# Reading the interface between a minibinder and a Knr4/Smi1-like protein

The starting design is a helical minibinder of 85 residues. It rests its second and third helices, along with a loop, against its target, a Knr4/Smi1-like domain-containing protein from Bacteroidales.

Target sequence: MELEFNNKSESITAKDIADVERKNKFIFPQEIKSFLLANNGGQPNKTIYTQNSQDYVVDFFLPIKSTEFEDLTYSATITDLSDIIPNTVIPFAIDPFGNYFVFDKAEGKIYFLEMEEVALSLLASDFESFISSLKKE

Starting binder: MSELEIALEMLRIAFEEFLEEIRRAAEEGKRPSVHRIIRELFDIFLDLVEGMDDESRERLREEFKRLARALLEAGRREAEEEEEQ

Computed backbone of the complex, before any changes:
């Protein structure tokens, strides 16, 4: 079953992605670019990532741009977190409790960023592995 | 009241104020910024757990999670009602 979304934002182009990359000085992994072109943010129908008997809940994937969810865009979120989190990671989704899913700029590994202690936990080797492991609650 | 019970009540009071903010935004025809509101509740939670032992922090964290989910559900409900209008 493929990932489906509620509350997707408007369709975007490769230029929209490039604008975010330029503004925030990073490059998306190609698989994330492809994902964004097909699904500009939203709430997934598969929300649970399980590792070592621990469940992580994905609530909302960040849109590249959004008239409805302006405070949840990549640029808005990066700006909000710039003084708090390592500059080596980029947030791409949120959980229901104020924490983030992030990828590292260097290798595209996927981490959970817990905001109480600002601690990273490795979840997956890449975005595709992370997405393919999501399951329904 | 214990320190934990006071903190739980303070978190719940903040939740009620944020819930009303969501409702008021919807009444004005605006989409509430629920995730930003949850981050504000999280900041309150962080203030409340400072200096507490591990068991108290865990109990307050569990209450925060329940309240955050309730705020998300409230935001979803208000959005659905606007679409039906």
């Amino acid at each position: 079953m493929e990932l489906e979304f509620n509350n997707k934002s408007e369709s975007i182009t490769a230029k929209d992605i490039a604008d975010v990359e330029r503004k925030n000085k990073f490059i998306f992994p190609q698989e994330i670019k492809s994902f964004l072109l097909a699904n500009n943010g939203g709430q997934p129908n598969k929300t649970i990532y399980t590792q070592n008997s621990q469940d992580y809940v994905v609530d909302f994937f960040l849109p590249i741009k959004s008239t409805e969810f302006e405070d949840l865009t990549y640029s808005a979120t990066i700006t909000d977190l710039s003084d708090i989190i390592p500059n080596t990671v980029i947030p791409f989704a949120i959980d229901p409790f104020g924490n983030y899913f992030v990828f590292d700029k260097a290798e595209g590994k996927i981490y959970f960023l817990e905001m109480e202690e600002v601690a990273l936990s490795l979840l997956a080797s890449d975005f595709e592995s992370f997405i393919s492991s999501l399951k329904k609650e | 009241m214990s320190e934990l019970e006071i903190a739980l009540e303070m978190l719940r009071i903040a939740f009620e104020e944020f819930l009303e903010e969501i409702r008021r935004a919807a009444e004005e025809g605006k989409r509430p910024s629920v995730h930003r509101i949850i981050r504000e509740l999280f900041d309150i939670f962080l203030d409340l757990v400072e200096g507490m032992d591990d068991e108290s922090r865990e109990r307050l964290r569990e209450e925060f999670k329940r309240l955050a989910r309730a705020l998300l559900e409230a935001g979803r409900r208000e959005a659905e009602e606007e679409e039906e209008q």

In the binder's loop, R31 forms a salt bridge with target E68, and S33 hydrogen-bonds to target D71. On helix 2, H35 hydrogen-bonds to target D59 and sits against target F60, L72 and I94, while binder R39 reaches target D80 and Y100. Further along, binder F42, F45 and L46 gather around target E116.

Helix 3 sends R57 and R61 toward that same glutamate, lays F64 and K65 against target F97, and brings the binder's own L72 up to target D59 and P96.

All structures and outcomes here are computed predictions, untested by experiment. Each variant carries substitutions in the binder and is compared with its parent, the best design up to that point.

## Target F97 and the acidic pair E116 and E117

With K65Q, the modelled complex seems about as tightly bound as before. Lysine at this helix 3 position lies against target F97, and glutamine does too. The contact probably relies on the methylene groups that both side chains offer, with little need for the positive charge. The starting design remains the parent.

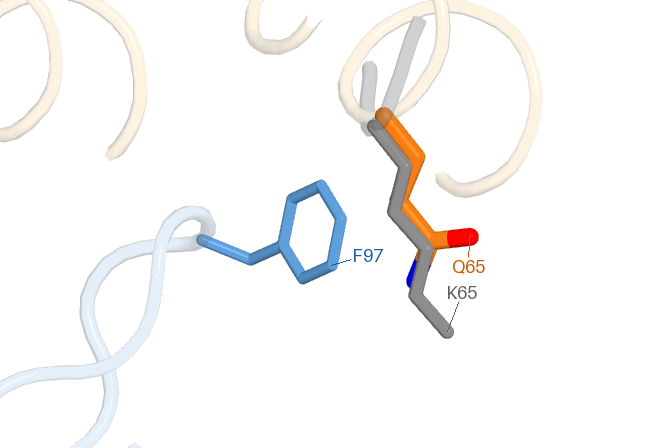
K65Q beside target F97, with the old side chain in gray, the new one in orange and target residues in blue. In every panel, a dashed line is a polar contact in that particular model; the text goes by what most predictions agree on, which may be fewer bonds.

When V49K/R76Q is introduced, predicted binding improves. V49 on helix 2 only grazes target E116, whereas lysine lies along it and forms salt bridges with both E116 and E117. On helix 3, R76 has no steady partner, and glutamine just brushes target Q43. Elsewhere, binder I38 settles against target F97, while the salt bridges from binder R39 to target D80 and binder R57 to target E116 disappear.

A positive charge beside adjacent glutamates is the likeliest source of the gain, although neither substitution is tested alone. This variant becomes the parent.

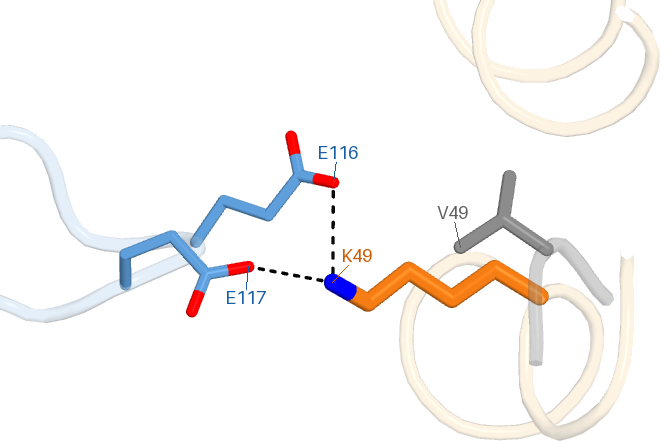
V49K next to target E116 and E117.

With R61H/F64V in place, the binder is expected to bind far worse. In the parent, these helix 3 residues supply a salt bridge to target E116 and an aromatic contact with target F97. Histidine is shorter than arginine and mostly neutral, and valine cannot fill the space of a phenyl ring. Either loss could matter, but the variant cannot be placed reliably on the target, so its contacts are unknown.

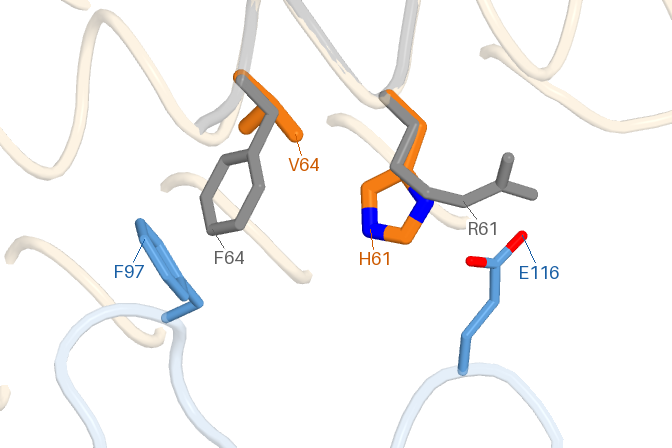
R61H/F64V laid onto the parent's pose, with target F97 and E116.

With I38F/R61Y, the predicted complex seems much more loosely bound, and its arrangement is uncertain. The parent's I38 meets target F97 from helix 2, where a phenyl ring may be too bulky. Tyrosine at 61, meanwhile, has no charge to pair with target E116. Crowding and the missing salt bridge are both reasonable suspects.

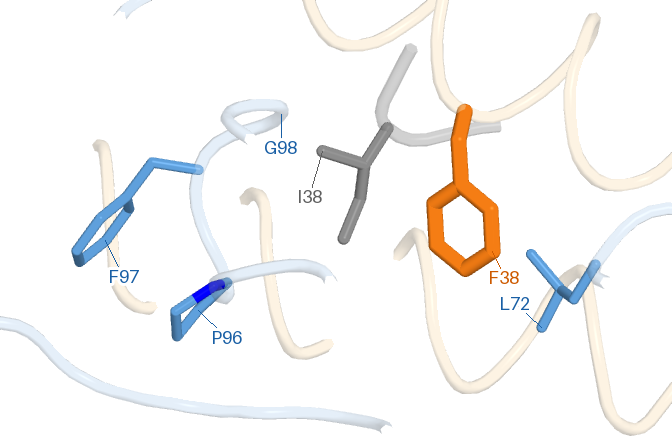
I38F among target L72, P96, F97 and G98.

## Along helix 3, past target P96 and F97

Introducing L72I/Q76L weakens predicted binding. Isoleucine keeps the leucine's contact with target P96, and position 76 gives up its light touch on target Q43. Helix 2 changes too: R39 regains target D80, but I38 leaves target F97 and F42 leaves target E116. This suggests that the pair of substitutions shifts how the whole binder sits.

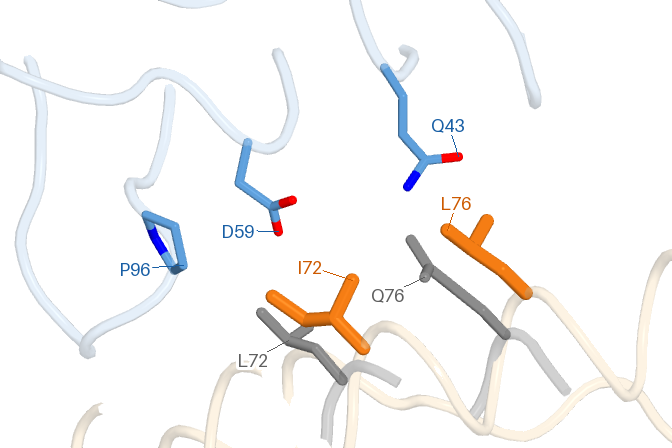
L72I/Q76L with target Q43, D59 and P96.

Carrying K65N, the binder plausibly binds worse, and the prediction settles on no dependable pose. Asparagine is just one methylene shorter than the glutamine tolerated in the starting design. It may be too short to lie against target F97 as lysine does, and it is also less comfortable in a helix.

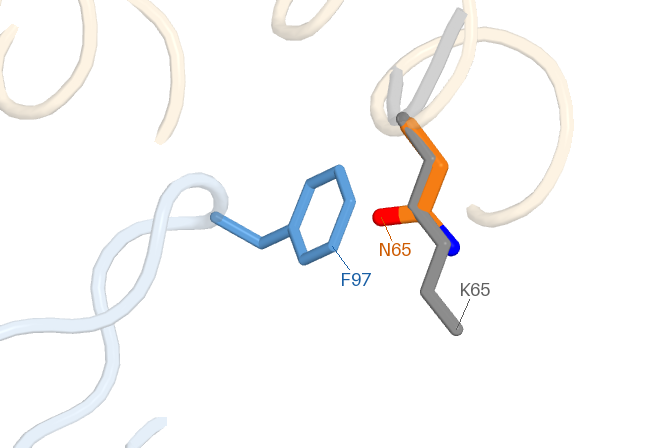
K65N beside target F97.

With R39F/F64N, the computed complex looks far looser and has no well-defined geometry. Phenylalanine cannot reproduce the hydrogen bond from binder R39 to target Y100, and asparagine puts a small polar group where F64 presents a ring to target F97. This variant alone cannot divide the blame between them.

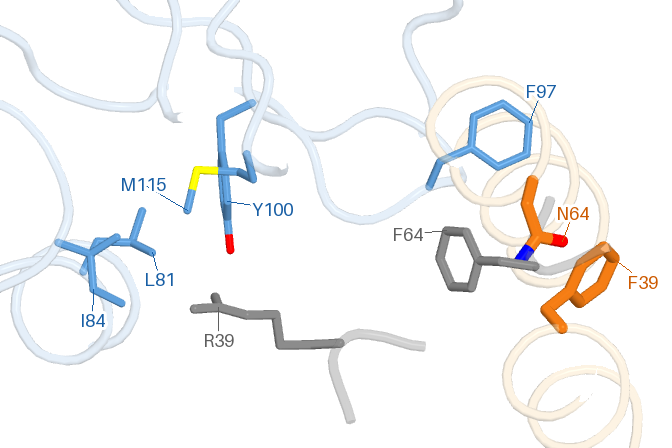
R39F/F64N laid onto the parent's pose, with target L81, I84, F97, Y100 and M115.

When K65Y goes into the parent, modelled binding is weakened. Tyrosine still touches target F97, and the contact that disappears is in the binder's loop, where R31 stops leaning on target E68. The local contacts do not explain the result, but offering F97 another ring from this position brings no predicted benefit.

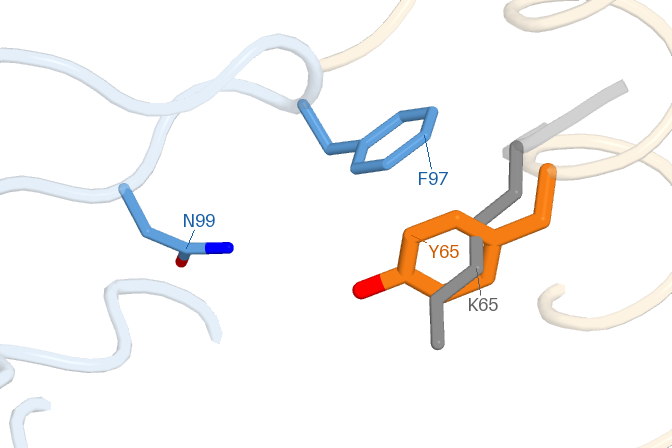
K65Y near target F97 and N99.

With K49R/K65M in place, the binder is predicted to hold the target less well. Arginine keeps the packing and salt bridge with target E116 and adds a hydrogen bond to its backbone, but no longer pairs with E117. Methionine stays against target F97, and binder R39 recovers its salt bridge to target D80. The cost may lie in letting go of E117, in removing the polar tip at 65, or in both.

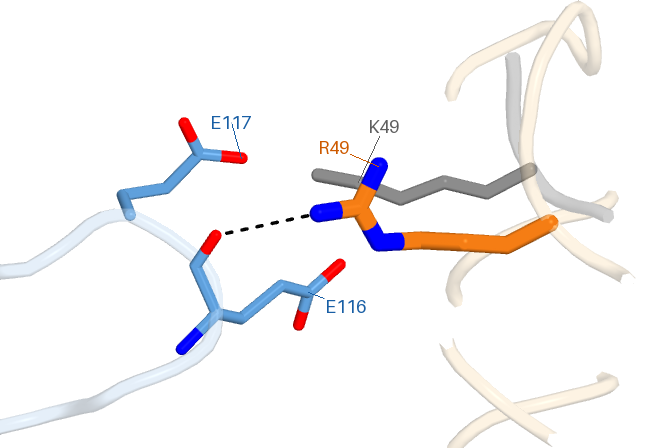
K49R with target E116 and E117.

With K65W/Q76S, the modelled complex seems much less tightly bound, with no trustworthy placement of the binder. The parent's Q76 hardly reaches target Q43, so suspicion falls first on the large, rigid tryptophan replacing a flexible lysine beside target F97. Serine could contribute as well, since it favors helices less than glutamine does.

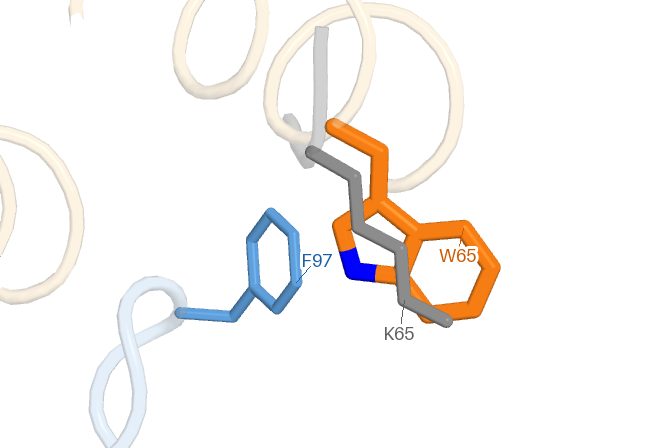
K65W beside target F97.

When A68M/Q76S is introduced, predicted binding declines and the pose is again unresolved. Binder A68 touches target F97 with only a methyl group, which suggests that helix 3 runs too close here to admit methionine. The accompanying serine keeps that reading tentative. The parent is still the V49K/R76Q design.

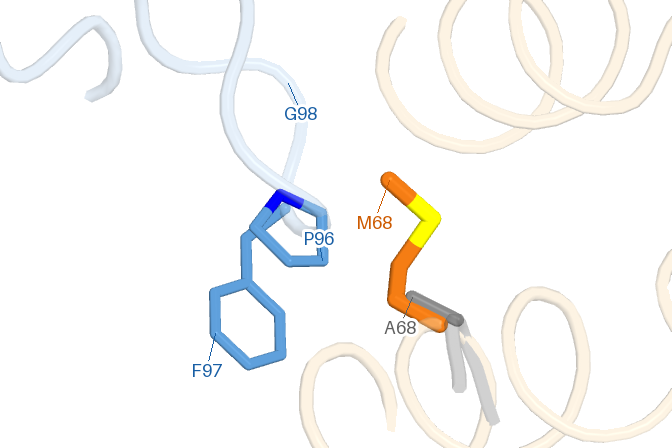
A68M facing target P96, F97 and G98.

## The patch around target D59 and the neighboring packing

With H35Y in place, the binder is expected to bind better. At this helix 2 position, tyrosine preserves histidine's hydrogen bond to target D59 and its contacts with target F60, L72 and I94, and now also rests against D59 itself. A larger ring tipped with a hydroxyl appears to suit a hydrophobic patch bordered by an acid. As the only substitution, H35Y earns the credit, and it is carried forward.

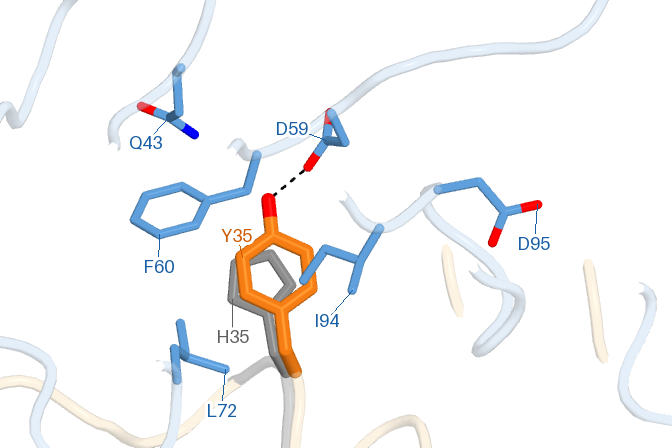
H35Y among target Q43, D59, F60, L72, I94 and D95.

With L46F, the computed complex seems more loosely bound. Phenylalanine contacts target E116 just as leucine does, but binder K49, one turn along helix 2, loses its salt bridge to target E117. The ring may nudge that lysine out of position. The same bridge goes missing with K49R/K65M, which adds to the case that it matters.

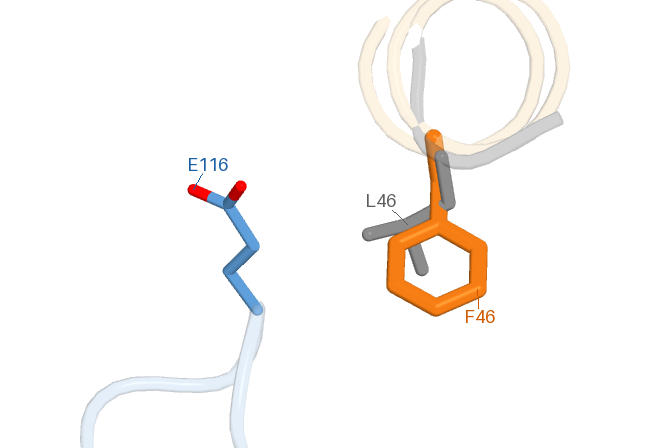
L46F against target E116.

Putting F64N into the parent on its own greatly weakens predicted binding and leaves no reliable pose. This isolates a substitution seen earlier alongside R39F and shows that it can do large damage unaided. The phenyl ring against target F97 is probably a central piece of hydrophobic packing that a small amide cannot replace.

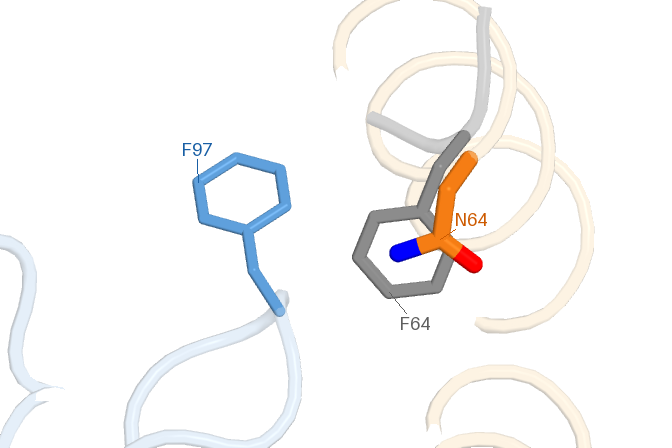
F64N beside target F97.

With Y35W/A68W, the binder plausibly binds far worse, and its predicted position is unclear. Tryptophan at 35 is broader than tyrosine and lacks the hydroxyl available to target D59. At 68, it puts the largest side chain where alanine meets target F97. Overfilling either site could keep the surfaces apart.

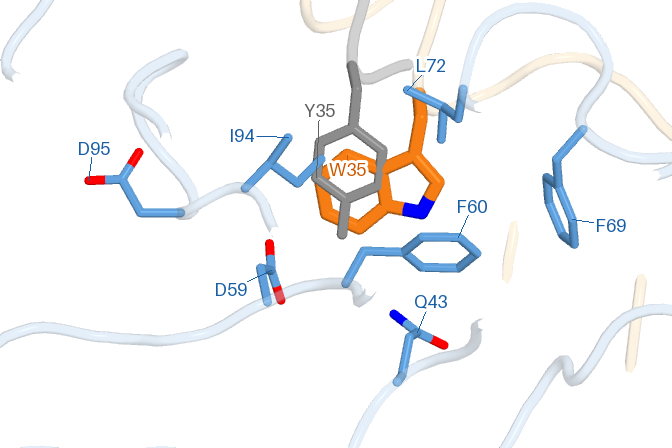
Y35W with nearby target residues, including D59, F60, F69, L72 and I94.

With F45N/L72I, the modelled complex seems far looser, and its contacts cannot be read with confidence. Binder F45 lies against target E116 in the parent, and asparagine would provide much less nonpolar surface there. L72I moves a branch point next to the helix backbone, opposite target P96. It has now appeared in two variants predicted to be weaker, though never alone.

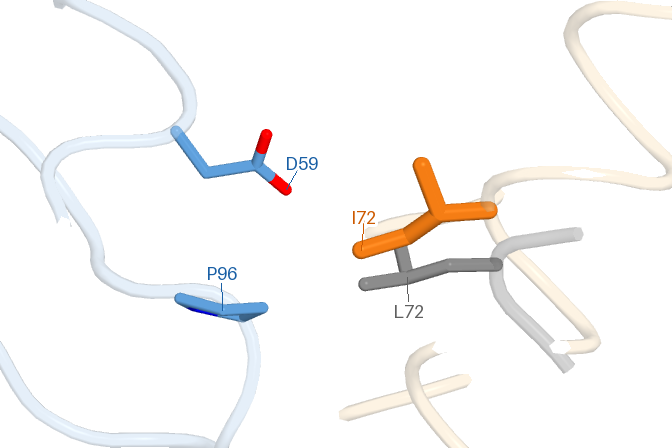
L72I near target D59 and P96.

## The binder's loop and the surface around target P96

When S33K/I38V is introduced, predicted binding is improved. In the loop, serine's hydrogen bond to target D71 gives way to a lysine lying against that residue. No salt bridge appears, although a positive charge may suit a stretch containing target E68, E70 and D71. On helix 2, valine keeps isoleucine's contact with target F97 using a smaller side chain, which may ease the fit. Either could be responsible, and both pass into the new parent.

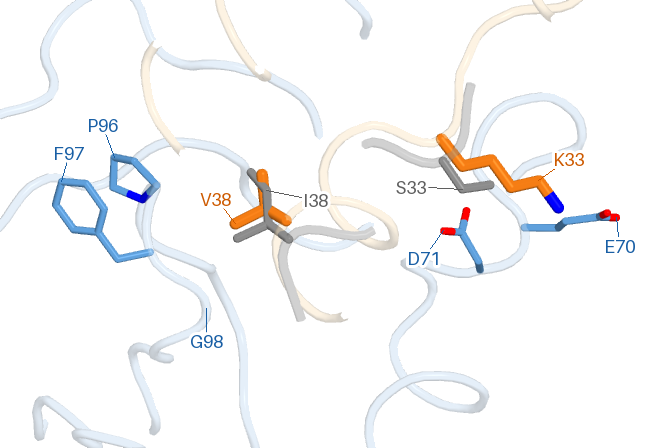
S33K/I38V with target E70, D71, P96, F97 and G98.

With R39K/L72Y in place, the binder is expected to bind about the same. R39 by now only skims target L81, I84 and Y100, while lysine forms a salt bridge with target D80. Tyrosine at 72 keeps target P96 and extends to D59.

Other contacts rearrange. Binder Y35 loses its hydrogen bond and packing with target D59 and meets target F69, binder R31 shifts its packing from target E68 to N7, and binder K33 hydrogen-bonds to the backbone of target E68. The gains and losses seem to cancel, and the parent stays.

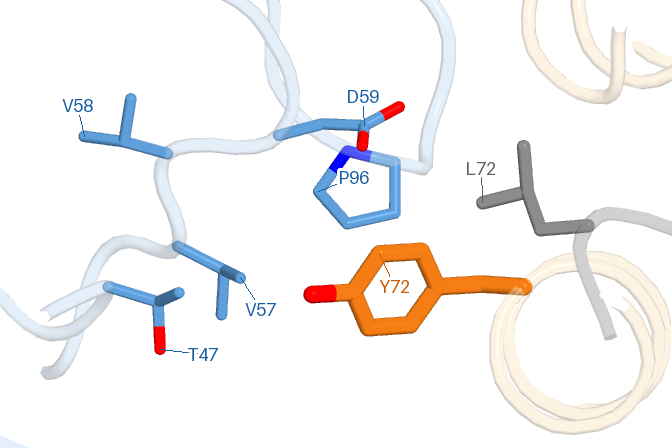
L72Y among target T47, V57, V58, D59 and P96.

## The whole interface

The best design combines S33K/H35Y/I38V/V49K/R76Q. It is predicted to bind far better than the starting design, with a confidently modelled interface.

Final binder: MSELEIALEMLRIAFEEFLEEIRRAAEEGKRPKVYRIVRELFDIFLDLKEGMDDESRERLREEFKRLARALLEAGQREAEEEEEQ

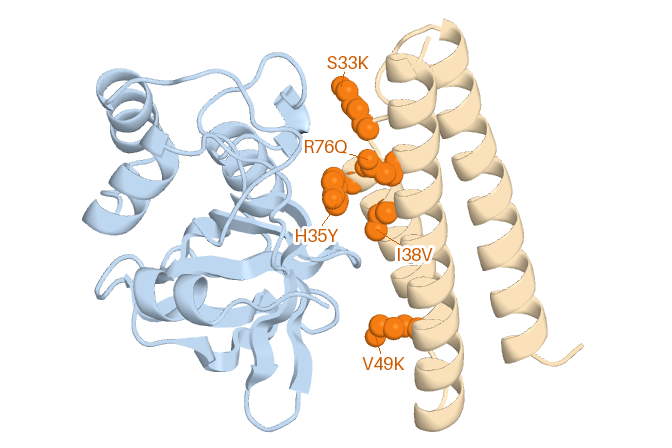
The final complex, with the target in pale blue, the binder in pale orange and the side chains that differ from the start as orange spheres.

The predictions favor a binder that surrounds target F97 with closely fitted side chains. Binder F64 has the clearest support, joined by a modest aliphatic residue at 38, alanine at 68 and, in the final model, R69. Position 65 does best with a long, flexible, polar-tipped residue such as lysine or glutamine, while leucine at 72 covers neighboring target P96.

At target E116 and E117, they favor positive charge backed by nonpolar packing: binder K49 reaching both glutamates, R61 pairing with E116, and F42, F45 and L46 lying alongside. At the patch around target D59, they favor tyrosine at 35, which combines a ring with a hydrogen bond. Basic residues at 31 and 33 appear to suit the acidic stretch around target E68 and D71.

The clearest things to avoid are a small polar residue at 64, a short or aromatic one at 65, and extra bulk at 46. Paired substitutions also argue, less directly, against large side chains at 38 and 68 and against removing the charge at 61.